Designing a minibinder against a STAS domain-containing protein

The target is a STAS domain-containing protein from an Acidobacteriota bacterium.

Target sequence: MGQQPPVLVKNFPDCRNQGACRAFLREMEAFLFQSYRPQIIFDLSHVDHMNAAGIDLLLKCIVQIANRDGYLKLASPSAQAALVLELTQLTGVVEIFDAVEGAMESFGVYHLAESHRPEPLPQNP

Starting binder sequence: EKFFVLEYLSEEEIEEAISALADLGGLSPEEIYDLFYTFLELLEAFIEARLEEIEGSSDEERERYVRERYRKNMEIIRRFARRR

Predicted complex (target, then binder):
């Protein structure tokens, strides 16, 4: 019906690559500086080895997003990543979904045609 | 890489952890090793955060915290293995 606030989907980085993790954090900081109540999904589908560095990055992001009154959801963890999230008790802190689409639907974003351009007034495709 | 938590765990406990990780299924030997490394990293980080909050921690207190967290983590791993 109306325009939904944008939901940002980001691929979570390779946790063993310190440069990628640092770049991801800087990118998130820059995005969040301009955001109000951001709605963010981290796609974990390409994270083969969730480790302590990845958890530390995730915790930093959780704090930064909370500081903007935002919401973070995780999607598509491997079995290994799901275990590590449980071991660190993060399964009680953030919502985790089997797929990105489910996480998007939880923000009230349904699968719409991506190229559909609304007129000056909001409309549902 | 050296982990101080290994000073407080027996070889049987270490072997049990590796076996429990292997029992999750679908992991290559290399992936099991990497996950065990992560298991130790997380155990160490938890203990260090805890002990930094408690002044004057003794070696006995460290051993108690290490073993308690180890057992809790093993319960979690075994629960995940049973889901299969």
């Amino acid at each position: 019906m109306g325009q939904q606030p944008p939901v940002l989907v980001k691929n979570f980085p390779d946790c063993r690559n310190q440069g990628a993790c640092r770049a991801f954090l800087r990118e998130m900081e820059a995005f969040l500086f301009q955001s109000y109540r951001p709605q963010i999904i981290f796609d974990l589908s390409h994270v083969d080895h969730m480790n302590a560095a990845g958890i530390d990055l995730l915790l930093k992001c959780i704090v930064q997003i909370a500081n903007r009154d935002g919401y973070l959801k995780l999607a598509s963890p491997s079995a290994q990543a799901a275990l590590v999230l449980e071991l660190t008790q993060l399964t009680g802190v953030v919502e985790i979904f089997d797929a990105v689409e489910g996480a998007m639907e939880s923000f009230g974003v349904y699968h719409l045609a991506e190229s559909h351009r609304p007129e000056p007034l909001p409309q549902n495709p | 890489e050296k982990f101080f938590v290994l000073e407080y765990l027996s070889e049987e406990e270490i072997e049990e952890a590796i076996s429990a990780l292997a029992d999750l299924g679908g992991l290559s030997p290399e992936e099991i090793y990497d996950l065990f490394y992560t298991f130790l990293e997380l155990l160490e980080a938890f203990i260090e955060a805890r002990l930094e909050e408690i002044e004057g921690s003794s070696d006995e207190e460290r051993e108690r915290y290490v073993r308690e967290r180890y057992r809790k983590n093993m319960e979690i791993i075994r629960r995940f293995a049973r889901r299969r």

Every structure and effect described here rests on a computer prediction, not on a measurement.

Step 1. Should the starting binder, our first template, carry Ala45Met, its predicted affinity rises sharply. Ala45, in helix 3, makes no lasting contact, whereas methionine reaches the target's Ala52 and Ile55. The longer, flexible side chain probably covers a nonpolar patch that alanine leaves open. This variant becomes the template.

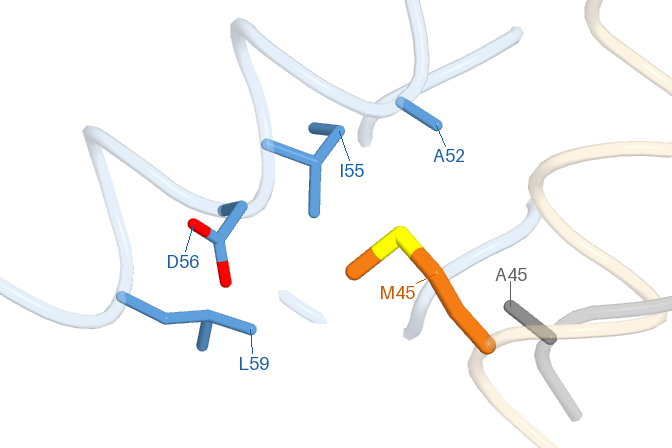
Ala45Met near target Ala52, Ile55, Asp56 and Leu59, with the old side chain gray, the new one orange and target residues blue. In every panel, a dashed line is a polar contact in that particular model; the description keeps to bonds found in a majority of the models.

Step 2. Binding after Asp34Ser and Asn73Trp is predicted to be weaker. Binder position 34 only grazes target His49 either way. In helix 4, Trp73 keeps asparagine's contact with target Leu87 and adds a hydrogen bond to its backbone. However, binder Leu42 loses that same leucine, and binder Phe46 loses target Gln89. The bulky ring may displace its neighbours, and the template stays.

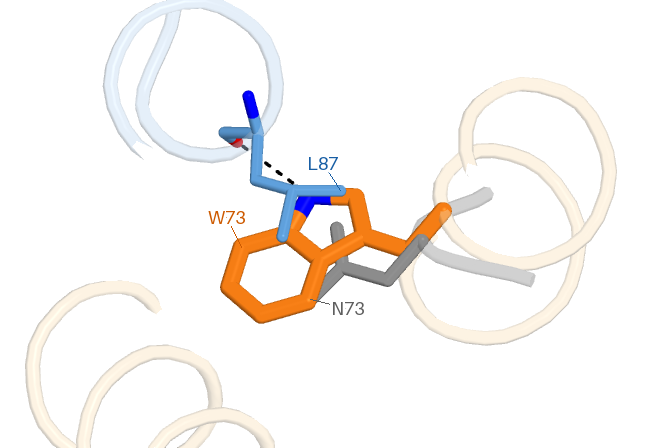
Asn73Trp beside target Leu87.

Step 3. For modelled binding, Leu35Arg with Phe46Tyr is very harmful. In the template, these helix 3 residues rest against target Gln80 and Gln89, respectively. Both replacements add polarity, which may disturb that packing, but the variant cannot be placed reliably, so its contacts are unknown.

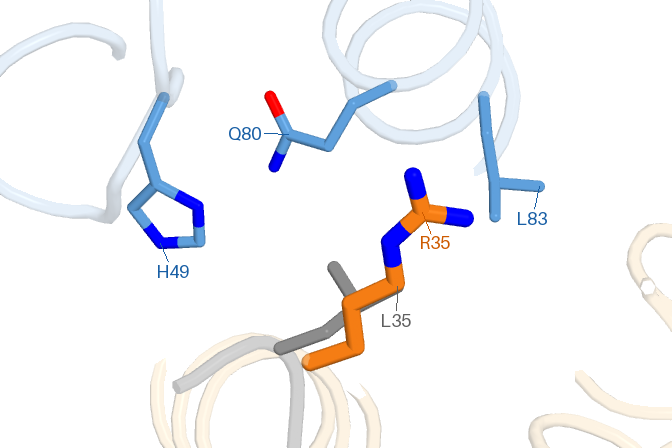
Leu35Arg with target His49, Gln80 and Leu83.

Step 4. Should the binder carry Glu41Leu and Phe46Gly, its expected affinity falls steeply. Binder Glu41 lies against target Ala52 and Phe46 against target Gln89, and after the mutations no dependable arrangement emerges. Glycine removes the ring and tends to loosen helices, although either mutation could be responsible.

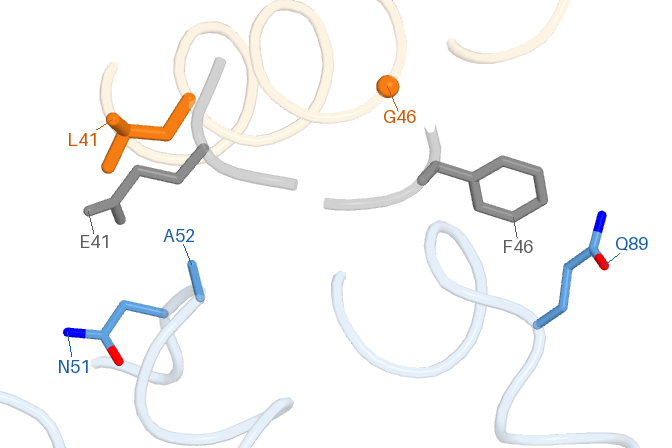
Phe46Gly and Glu41Leu with target Asn51, Ala52 and Gln89.

Step 5. Binding after Leu42Ala and Ile77Tyr is computed to be much weaker. Binder Leu42 sits among the target's Ala52, Ile55, Val84, Leu87 and Thr88, while Ile77 in helix 4 just brushes target Leu83 and Leu87. The variant's placement is uncertain. Alanine could leave a cavity, or tyrosine could crowd the interface.

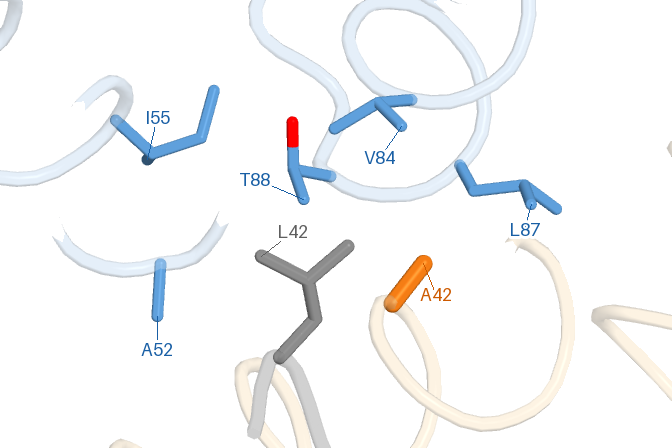
Leu42Ala among target Ala52, Ile55, Val84, Leu87 and Thr88.

Step 6. For predicted binding, Leu35Gln with Leu42Ala is about neutral, and the template stays. Ala42 retains only target Leu87 and Thr88. Meanwhile Gln35 adds a hydrogen bond to its contact with target Gln80, and binder Asn73 gains one to the backbone of target Leu87. These bonds may offset the lost packing, or Ile77Tyr may have been the main problem in step 5.

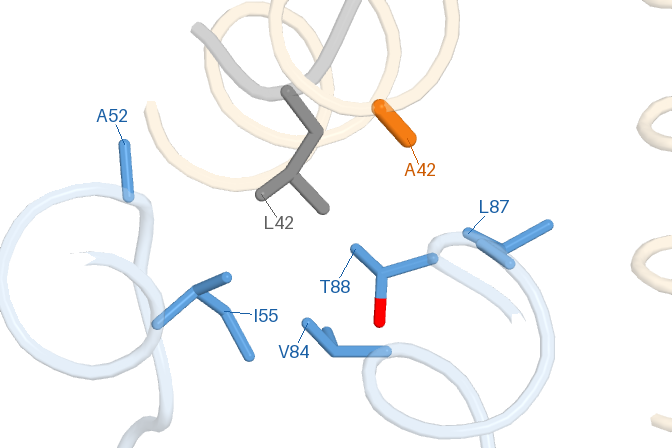
Leu42Ala facing target Ala52, Ile55, Val84, Leu87 and Thr88.

Step 7. Should the binder carry Ile14Leu and Glu55Gly, its modelled affinity rises. Position 14 lies in the binder's helix 2 and position 55 in a loop, and neither steadily touches the target before or after. The contacts do not explain the gain. Both mutations join the template.

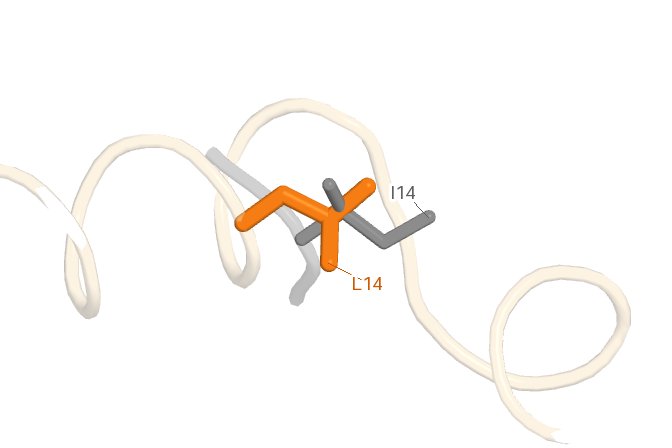
Ile14Leu, with no target residue near enough to draw.

Step 8. Binding after Leu35Pro and Phe80Leu is predicted to be far weaker. Binder Leu35 meets target Gln80, and Phe80 in helix 4 spreads across target Ala79, Ala82, Leu83 and Glu86. The variant yields no trustworthy complex. Proline may distort helix 3, and leucine may cover less surface than the ring.

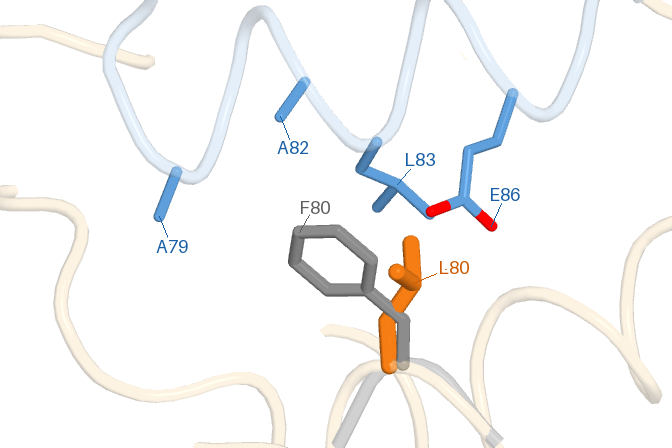
Phe80Leu laid onto the earlier design's pose, with target Ala79, Ala82, Leu83 and Glu86.

Step 9. For computed binding, Glu41His with Ile76His is very damaging. In the template, Glu41 contacts target Ala52, and Ile76 in helix 4 leans on target Glu86 and Leu87. Where the histidines would sit is unclear. A polar ring may be a poor substitute for isoleucine beside a leucine, but the two effects cannot be separated.

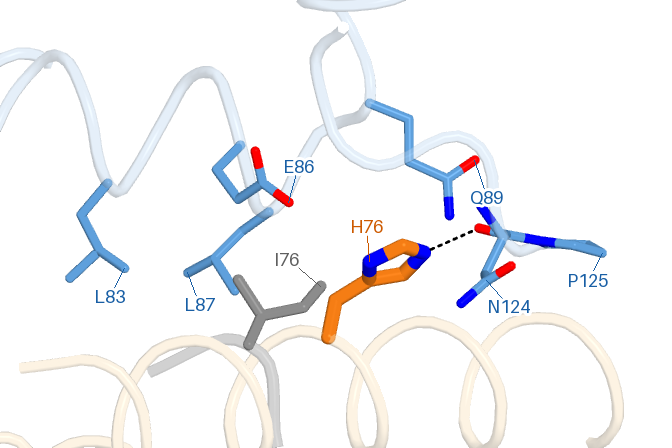
Ile76His with target residues including Leu83, Glu86, Leu87 and Gln89.

Step 10. Should the binder carry Glu68Lys and Arg84Gln, its predicted affinity rises. Binder position 68, in helix 4, has no persistent target contact in either form, and the terminal position 84 only skims target Ala79 throughout. The altered charges might matter, but the contacts offer no explanation. Both mutations enter the template.

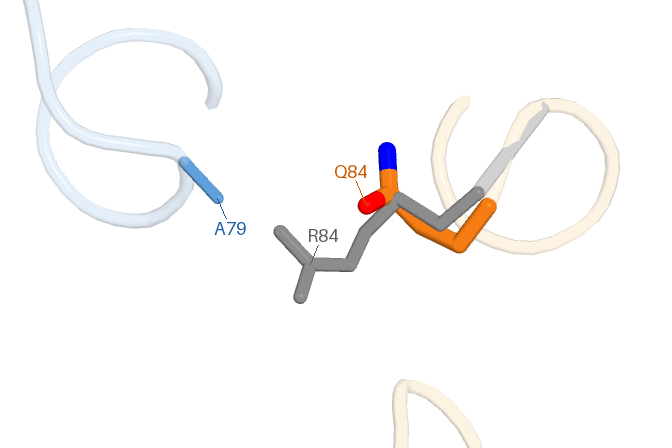
Arg84Gln near target Ala79.

Step 11. Binding after Phe80Arg is expected to be weaker. Arginine keeps target Ala82 and Leu83 and forms a salt bridge with Glu86, but gives up Ala79. Binder Arg79 also pairs with that glutamate, and binder Leu35 gains target Leu83. These additions apparently cannot replace an aromatic ring on a largely nonpolar surface, so the template keeps Phe80.

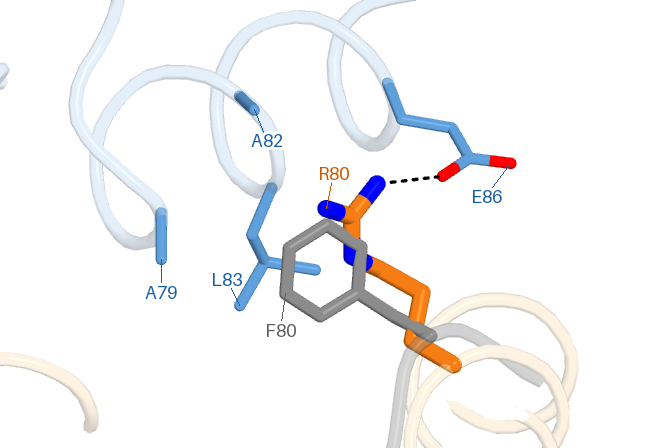
Phe80Arg against target Ala79, Ala82, Leu83 and Glu86.

Step 12. For modelled binding, Leu43Met with Ile77Met is strongly unfavorable. Binder position 43, in helix 3, still makes no stable contact, and position 77 still only brushes target Leu83 and Leu87. Binder Leu42 even gains target Ile55, so the contacts leave the loss unexplained.

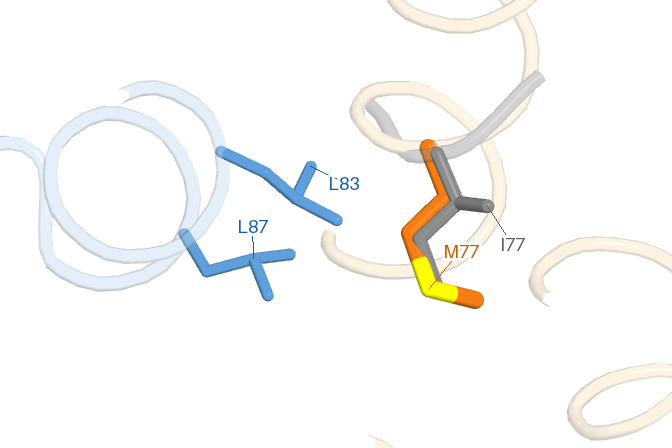
Ile77Met near target Leu83 and Leu87.

Step 13. Should the binder carry Ile54Glu and Ile77Met, its computed affinity falls. Binder position 54, in helix 3, engages the target in neither form, while Met77 now settles against target Leu83, which isoleucine only grazes. Both Met77 variants lose ground, hinting that branched isoleucine supports the binder's own packing better, though neither step isolates that mutation.

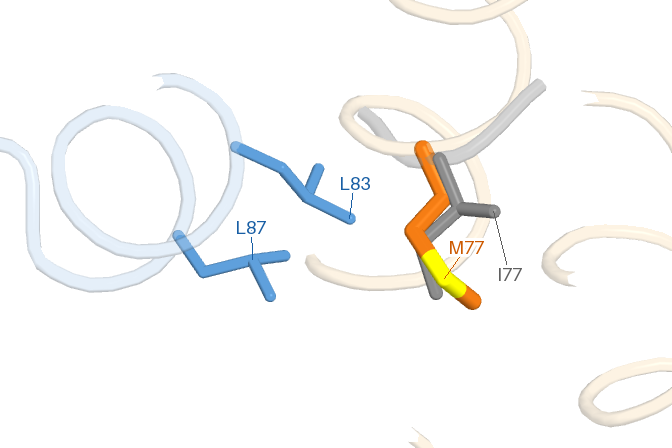
Ile77Met alongside target Leu83 and Leu87.

Step 14. Binding after Leu24Met and Leu42Lys is predicted to be much weaker. Binder Leu24, in helix 2, scarcely reaches target Leu83, whereas Leu42 nestles among target Ala52, Val84, Leu87 and Thr88. The variant has no reliable placement. Burying lysine's charge in this mostly nonpolar site is the likelier cause, although Leu24Met may contribute.

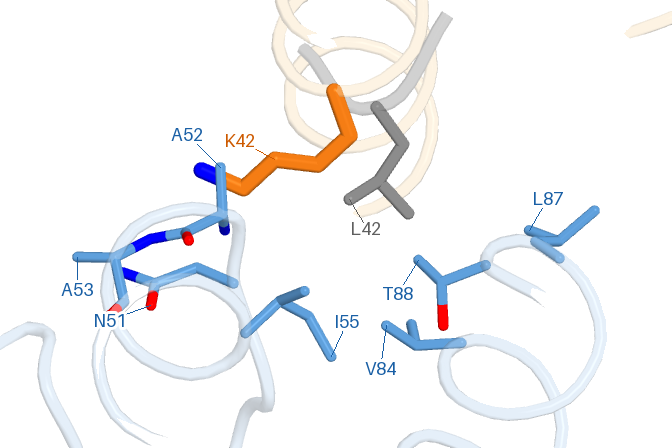
Leu42Lys laid onto the earlier design's pose, with target residues including Ala52, Val84, Leu87 and Thr88.

Step 15. For predicted binding, Thr38Asn is very harmful. Thr38, in helix 3, forms a hydrogen bond with target His49, and with asparagine the binder's position becomes uncertain. Asparagine can also form hydrogen bonds, so threonine's particular reach and branched shape probably matter more than polarity alone.

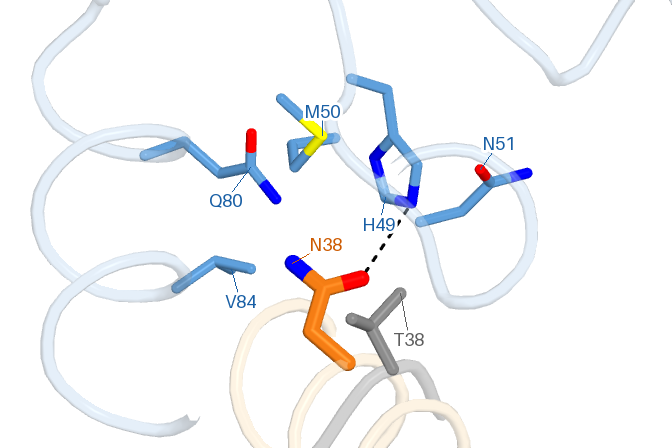
Thr38Asn with target His49, Met50, Asn51, Gln80 and Val84.

Step 16. Should the binder carry Phe80His, its expected affinity drops sharply. Histidine touches target Leu83 and hydrogen-bonds to Glu86, but loses Ala79 and Ala82. The salt bridge to target Glu86 passes from binder Arg83 to Arg79, and binder Met45 loses target Ala52. As in step 11, a polar bond seems a poor trade for broad nonpolar contact.

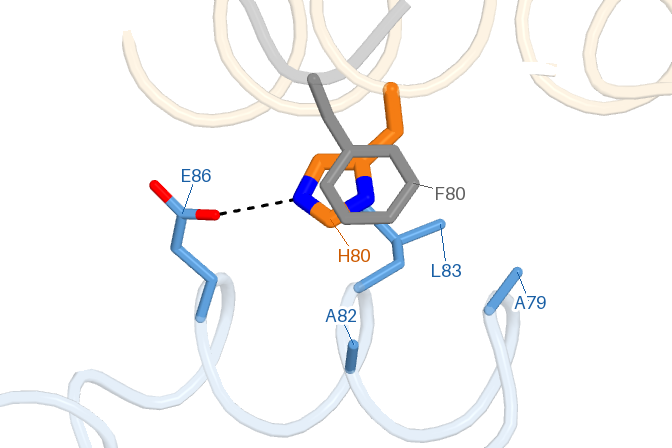
Phe80His against target Ala79, Ala82, Leu83 and Glu86.

Step 17. Binding after Thr38Asn and Phe39Tyr is modelled as far weaker. In the template, Thr38 bonds to target His49, while its neighbour Phe39 makes no lasting contact. The variant cannot be positioned with confidence. Thr38Asn alone produces a large loss in step 15, and tyrosine does not rescue it.

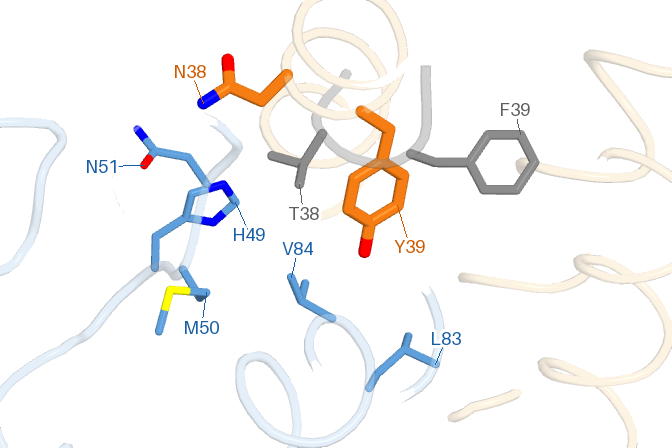
Thr38Asn and Phe39Tyr laid onto the earlier design's pose, with target His49, Met50, Asn51, Leu83 and Val84.

The best design is the template from step 10, carrying Ile14Leu, Ala45Met, Glu55Gly, Glu68Lys and Arg84Gln. It is predicted to bind far better than the starting binder, and its interface is modelled with confidence.

Final sequence: EKFFVLEYLSEEELEEAISALADLGGLSPEEIYDLFYTFLELLEMFIEARLEEIGGSSDEERERYVRKRYRKNMEIIRRFARRQ

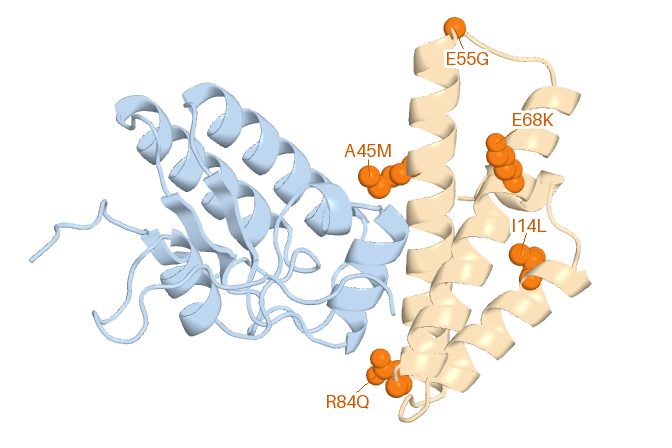
The whole final complex, with the target pale blue, the binder pale orange and side chains that differ from the start as orange spheres.

The predictions favor a binder whose helices 3 and 4 cover the nonpolar surface around the target's Ala52, Leu83 and Leu87. At binder position 45 they favor a long nonpolar side chain, with methionine giving the clearest gain. At position 80 they prefer phenylalanine to arginine or histidine, and at position 38 they prefer threonine, bonded to target His49, to asparagine. Binder Leu42 fills the centre, although alanine is tolerated there alongside Gln35.

Around this core, binder Leu35 meets target Gln80, binder Glu41 meets target Ala52, and binder Asn73 and Ile76 lie against target Leu87. Binder Arg69 bonds to that leucine's backbone, and binder Arg83 pairs with target Glu86. The predictions discourage trading nonpolar coverage for polar bonds at position 80. Less certainly, because the mutations come in pairs, they also discourage a charge at binder position 42, bulky rings at 73 or 77, methionine at 77, and proline or glycine within helix 3.